The target was a bacterial UBP-type domain-containing protein.

Target sequence: MSQSLCEHLLDVDNVVTSKTHVCEECVKTNGEWVHLRVCQTCGATLCCDDSPSQHMTKHFHATGHPVIASAEPGERWLWCNKDEIMAQY

Starting nanobody, numbered sequentially along the chain: ELQLVESGGGLVQAGGSLTVSCAASGFTFSEYLTGWSRQAPGKERELVAYINRRDRIYYEDTVKGRFTISRDNAKNTLYLQMNSLKPEDTAMYYCARWKPDSIYSGYWGQGTQVTVSG

The two are predicted to dock like this:
């Protein structure tokens, strides 16, 4: 088995970080989240798949924006929702 | 009832090889992002390797070329073949499954100890 290349991950030049530090959709409904992710296409900060609302995955389905980064302290990784592969940076 | 059972750990000499395995019940490996993490005494748990739902594989740089992850879907079993083992590979090895975008947060078993003496 070989490690696959992901063109979407390769297109990320500078990792976008969270500006809000909250799930921007959860706060509209006083919802809770577990961890935060940042869309690398538009910069939205939204909750992860361990969260009740899974807003970042909903964002992917709505927009097609493929790559997210962790917004958690000390975590330096990207995830491509389209190809389901990760890269550390 | 969801279970992950690691096995195959042990004591091995530096430069040696060892294969650990993980049997799953309550879910099917091919439907999840699955793989191996490890934790050495006094260190944080770190990702070693994974296979995603599209059979793509990832290795951490420190094990790339030495470790091979594989999955037997008929047996619902995950394997990690470790070659050219080094003392710094000494750790508790955990089989895990993750949700897609939660690769450092997931469900894992009790672990199997791998000790590499040099």
């Amino acid at each position: 088995m070989s490690q696959s290349l992901c063109e979407h991950l390769l297109d990320v030049d500078n990792v976008v970080t969270s500006k809000t530090h909250v799930c921007e959709e959860c706060v509209k409904t006083n919802g809770e989240w577990v961890h935060l992710r940042v869309c690398q296409t538009c910069g939205a900060t939204l909750c992860c798949d361990d969260s009740p609302s899974q807003h970042m995955t909903k964002h992917f389905h709505a927009t097609g924006h493929p790559v997210i980064a962790s917004a958690e302290p000390g975590e330096r990784w990207l995830w491509c929702n389209k190809d389901e592969i990760m890269a550390q940076y | 009832e969801l279970q992950l059972v690691e096995s195959g750990g042990g004591l091995v000499q530096a430069g040696g090889s060892l294969t650990v395995s993980c049997a799953a019940s309550g879910f099917t490996f091919s439907e999840y992002l699955t793989g191996w993490s490890r934790q050495a005494p006094g260190k944080e748990r770190e990702l070693v390797a994974y296979i995603n739902r599209r059979d793509r594989i990832y290795y951490e740089d420190t094990v790339k070329g030495r470790f091979t992850i594989s999955r037997d879907n008929a047996k619902n079993t995950l394997y990690l073949q470790m070659n050219s083992l080094k003392p710094e590979d000494t750790a508790m090895y955990y089989c895990a499954r993750w949700k897609p975008d939660s690769i450092y947060s997931g469900y894992w078993g009790q672990g199997t100890q791998v000790t590499v003496s040099g």

Every structure and binding outcome described here was computed, not measured.

## Variant 1

Lys99Ser + Asp101Tyr + Ser102Asp, all in CDR3, ranked far better than the starting design, which could not be placed reliably on the target. Ser99 hydrogen-bonded to target Asp49, and Tyr101 lay against target Thr57, Phe60, His61 and Asn81, a largely helical patch suited to a broad ring. Asp102 formed a salt bridge with target Arg37 and a hydrogen bond to the backbone of target Asp49, despite that residue's like charge. The gain belonged to the three replacements together, and this variant became the running best.

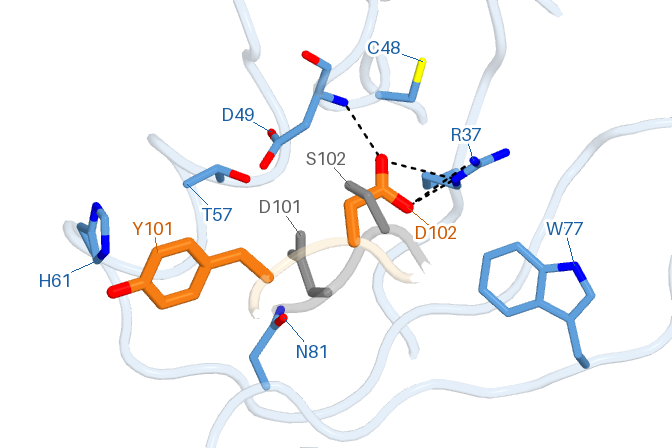
Asp101Tyr and Ser102Asp near target Arg37, Asp49, Thr57 and His61, with old side chains gray, new ones orange and target residues blue. Dashes in these pictures mark polar contacts in a single prediction; the text counts only contacts that most of the models share.

## Variant 2

With Arg56Asn + Ser99Tyr + Ser105Arg, computed binding went down sharply, and no dependable complex emerged. In the running best, Arg56 of CDR2 rested on target Ile85, while both CDR3 serines sat against target Asp49, with Ser105 also reaching Asp50. Bulky side chains may have crowded this acidic loop, although the three effects could not be separated.

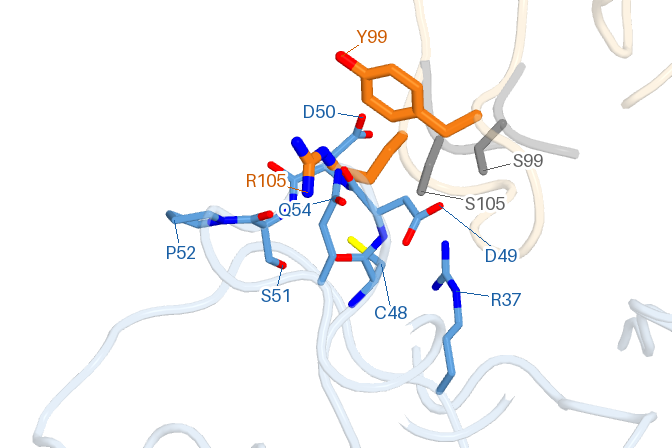
Ser99Tyr and Ser105Arg beside target Arg37, Asp49 and Asp50.

## Variant 3

Ile57Thr + Tyr101Asp + Asp102Ser ranked far worse, leaving the binder's placement uncertain. Ile57 in CDR2 had only grazed target Gln3. The other two replacements restored starting residues, removing the ring against target Phe60 and the charge paired with target Arg37, so they seemed the likelier causes.

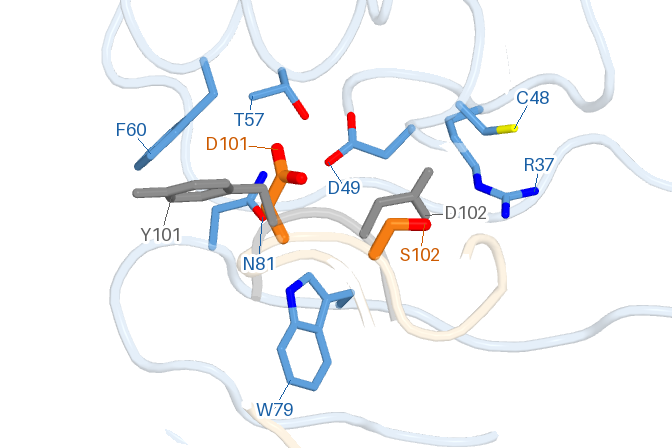
Tyr101Asp and Asp102Ser with target Arg37, Asp49, Thr57 and Phe60.

## Variant 4

Tyr104Gly in CDR3 was predicted to be beneficial. The tyrosine had leaned on target Trp77, whereas the glycine hydrogen-bonded through its backbone to target Arg37. Binder Asp102 lost its contact with target Cys48. Glycine's small size and flexibility probably let the main chain approach the arginine, outweighing the lost aromatic contact. The replacement was carried forward.

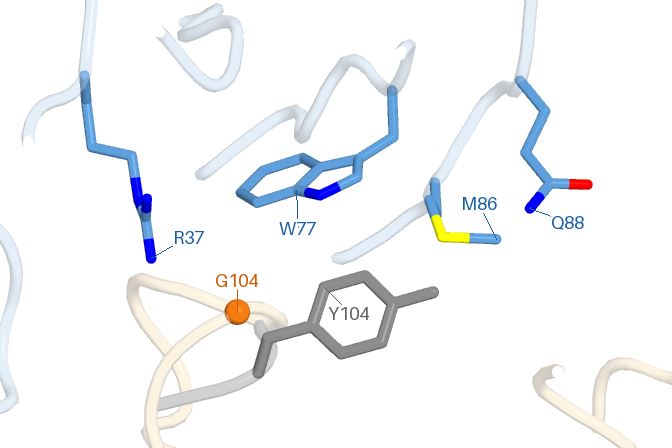
Tyr104Gly among target Arg37, Trp77, Met86 and Gln88.

## Variant 5

Tyr101Asp + Ile103Pro + Gly104Tyr was predicted to be strongly deleterious, and gave no trustworthy binding geometry. It removed the Tyr101 ring, the newly gained glycine, and the isoleucine that had nestled against target Trp77, Trp79 and Met86. Proline may also have constrained CDR3, but no single replacement could be blamed from this variant.

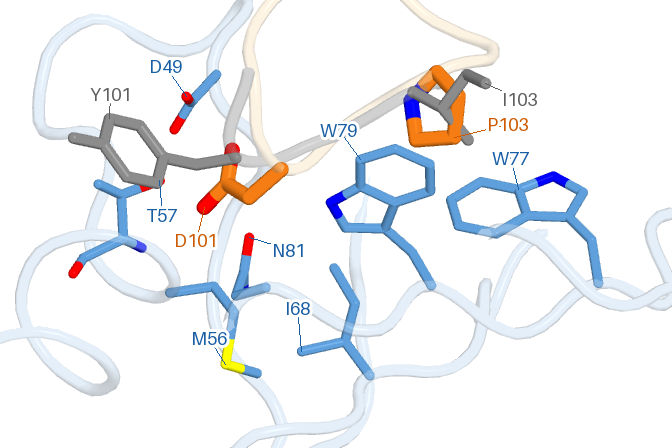
Tyr101Asp and Ile103Pro near target Thr57, Trp77, Trp79 and Asn81.

## Variant 6

Arg56Ile in CDR2 left computed binding essentially unchanged. The arginine had only brushed target Ile85, and the isoleucine found no lasting partner. Elsewhere, gains such as a hydrogen bond from binder Tyr58 to target Gln88 came with losses such as the contact of binder Ile103 with target Met86. Position 56 appeared peripheral, and the running best kept its arginine.

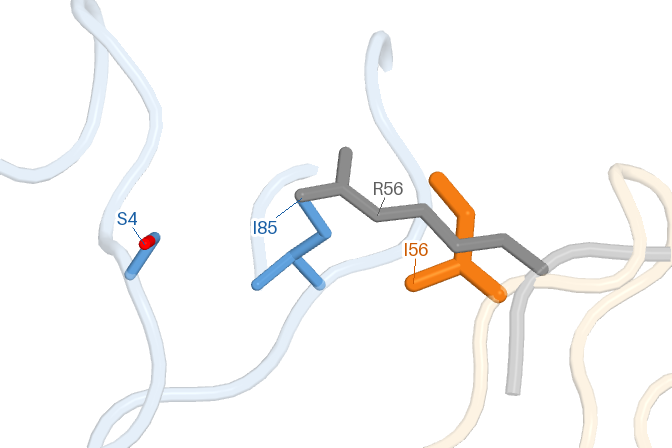
Arg56Ile with target Ser4 and Ile85.

## Variant 7

On its own, Tyr101Asp ranked far worse. The binder shifted, and residue 101 traded the helical patch for contacts with target Arg37 and Asp49. New hydrogen bonds formed, but the carboxylate now lay near the negative charge of Asp49. Lost ring packing, perhaps compounded by repulsion, was a plausible explanation.

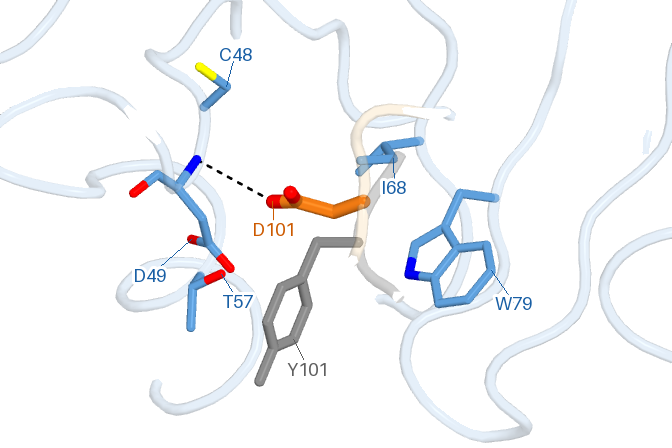
Tyr101Asp near target Asp49, Thr57 and Trp79.

## Variant 8

Computed binding went up with Pro100Asn in CDR3. The proline backbone had hydrogen-bonded to target Trp79, while the asparagine only skimmed target Trp79, Asn81 and Glu84, so local contacts did not explain the gain.

Farther away, CDR2 gave up several contacts with target Glu84. In exchange, binder Tyr50 met target Met86, binder Tyr58 hydrogen-bonded to target Gln88, and framework Lys64 reached target Gln3. Removing the rigid proline may have allowed the binder to settle differently. Asn100 joined the running best.

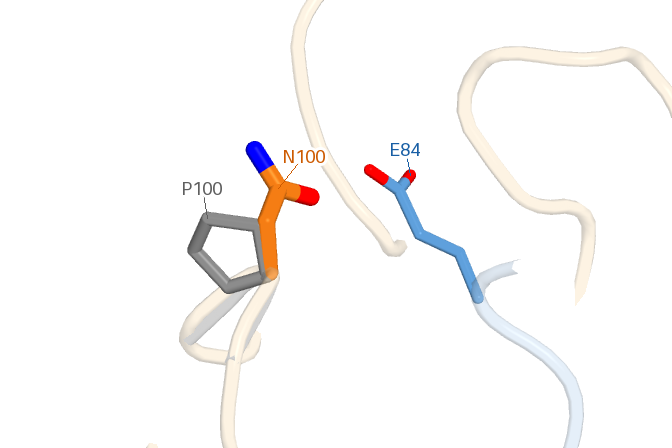
Pro100Asn beside target Glu84.

## Variant 9

Leu33Ile + Arg56Asp + Asn100Gly ranked far worse. In CDR1, Ile33 kept the leucine's contact with target Trp79 and added Glu84, while Gly100 was as loosely engaged as the asparagine. Asp56 lost the arginine's contact with target Ile85. Binder Tyr58 also lost its hydrogen bond to target Gln88, and binder Tyr59 and Lys64 let go of target Gln3. Loosening of this flank may have mattered, but could not be assigned to one replacement.

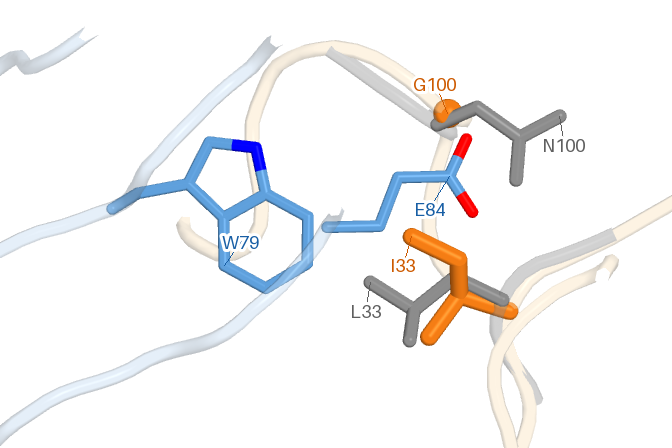
Leu33Ile and Asn100Gly with target Trp79 and Glu84.

## Variant 10

Ser105Lys sent computed binding steeply down. The serine had fitted against target Asp49 and Asp50, hydrogen-bonding to the backbone of both. The lysine made no persistent contact, and the binder moved, separating its Leu33 from target Trp79 and its Leu47 from target Met86. Although acidic, this target loop seemed to suit a short hydroxyl group better than a long, positive side chain.

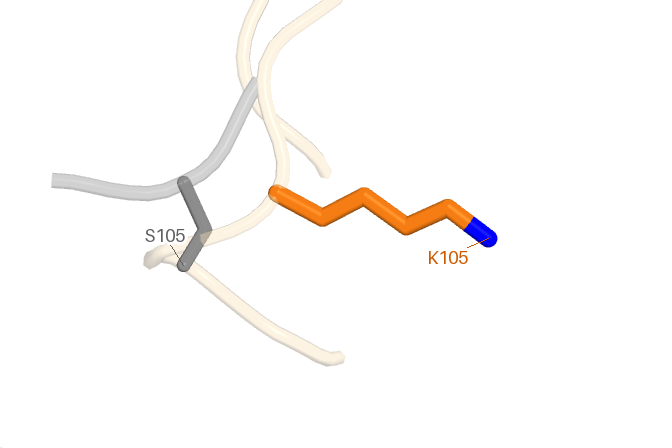
Close-up of the binder's Ser105Lys replacement.

## Variant 11

Ile103His was predicted to be highly deleterious. The isoleucine had occupied the hydrophobic surface formed by target Trp77, Trp79 and Met86, and with histidine the binder had no well-defined position. A flat, polar ring was presumably a poor substitute for branched hydrocarbon there.

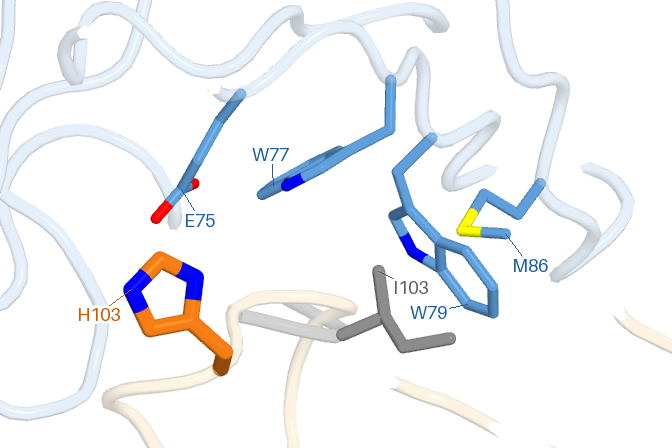
Ile103His near target Trp77, Trp79 and Met86.

## Variant 12

The Tyr101Leu variant ranked far worse. Leucine still touched target Thr57, Phe60 and Asn81 but no longer reached His61, and binder Tyr58, Tyr59 and Lys64 lost their contacts with target Gln3. Hydrophobicity alone thus appeared insufficient at position 101, where tyrosine's reach and flat shape probably mattered.

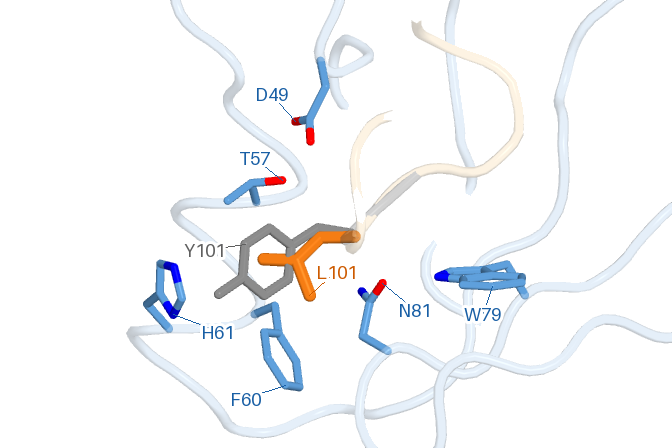
Tyr101Leu with target Thr57, Phe60, His61 and Asn81.

## Variant 13

Computed binding went far down with Tyr101Glu. The glutamate left the helical patch and formed a salt bridge with target Arg37, close to the like charge of target Asp49. The binder shifted, and its Tyr58 lost target Gln3, Met86 and Gln88. As with aspartate, new polar contacts apparently could not make up for the ring.

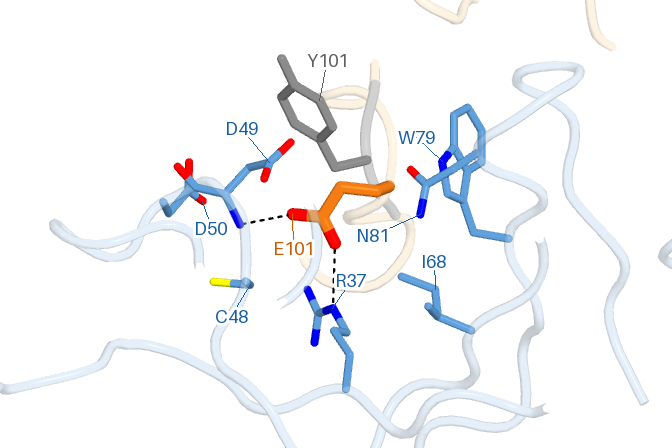
Tyr101Glu among target Arg37, Asp49 and Trp79.

## Variant 14

Arg54His + Tyr59Ser + Ser105Lys ranked far worse than the running best. In CDR2, residue 54 exchanged a hydrogen bond to the backbone of target Lys82 for one to target Glu84, and Ser59 engaged target Gln3 more extensively than the tyrosine had. Lys105 lost the serine's hydrogen bonds and scarcely reached target Asp50, and the binder was displaced. Since Ser105Lys had caused a large drop alone, it was the leading suspect.

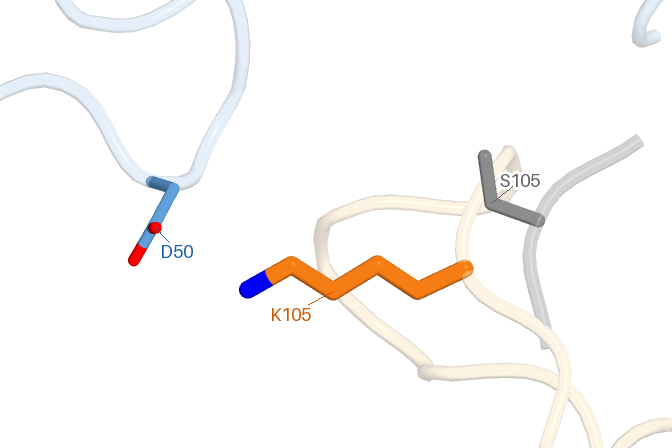
Ser105Lys beside target Asp50.

## Variant 15

Gly106Lys in CDR3 was predicted to be strongly deleterious. The glycine's backbone hydrogen bond to target Asp50 gave way to a glancing contact, and neighboring binder Ser105 no longer packed against that aspartate. Adding a side chain probably disturbed the close fit, with no salt bridge in return.

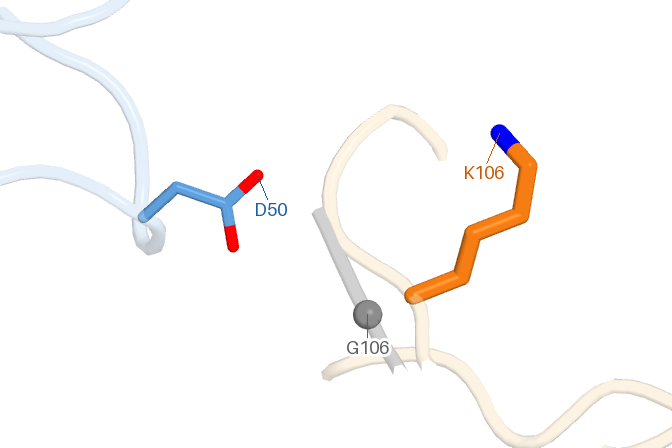
Gly106Lys next to target Asp50.

## Variant 16

Tyr101Arg ranked worse. Arginine retained target Thr57, formed a salt bridge with target Asp49 and made a backbone hydrogen bond to target Trp79, but lost Phe60, His61 and Asn81 on the target. Its length and complementary charge may explain why the penalty was smaller than for aspartate, glutamate or leucine. Tyr101 was kept.

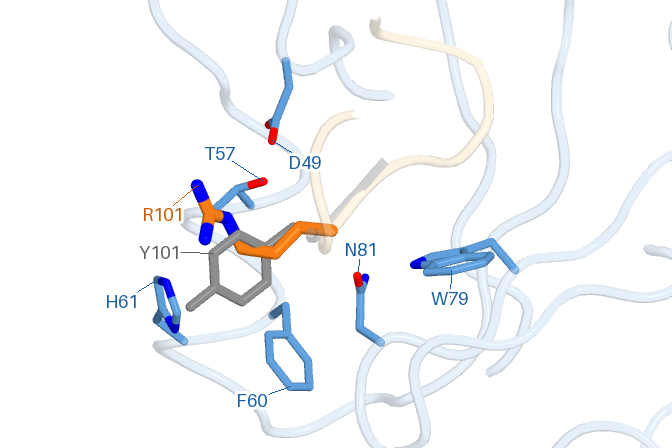
Tyr101Arg with target Asp49, Thr57, Phe60 and Trp79.

## What the predictions favor

Variant 8 was the best overall, carrying Lys99Ser + Pro100Asn + Asp101Tyr + Ser102Asp + Tyr104Gly. It ranked far better than the start and had a confidently predicted interface.

Final sequence: ELQLVESGGGLVQAGGSLTVSCAASGFTFSEYLTGWSRQAPGKERELVAYINRRDRIYYEDTVKGRFTISRDNAKNTLYLQMNSLKPEDTAMYYCARWSNYDIGSGYWGQGTQVTVSG

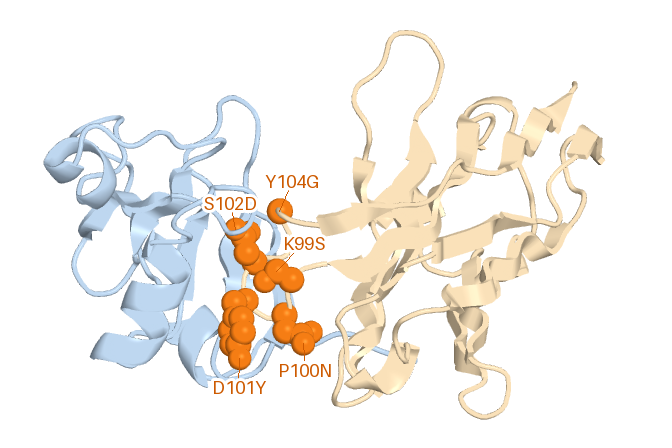
The final complex, with the target pale blue, the binder pale orange and side chains that differ from the start as orange spheres.

The predictions favor a CDR3 matched to three target surfaces. The helical patch around Thr57, Phe60 and His61 prefers tyrosine at binder position 101. The hydrophobic surface of Trp77, Trp79 and Met86 prefers isoleucine at binder position 103. The acidic loop at Asp49 and Asp50 prefers small hydrogen-bonding binder residues: Ser105, Gly106 and probably Ser99. Target Arg37 is met by binder Asp102 and the Gly104 backbone, although neither Ser99 nor Asp102 was tested alone.

Asparagine is favored over proline at binder position 100. Binder Leu33, Tyr50 and Tyr58 extend the modelled interface across target Trp79, Met86 and Gln88, while binder position 56 tolerates isoleucine. The changes to avoid, according to the predictions, are losing the ring at 101, placing histidine at 103, restoring tyrosine at 104, and adding lysine at 105 or 106 simply because the facing surface is acidic.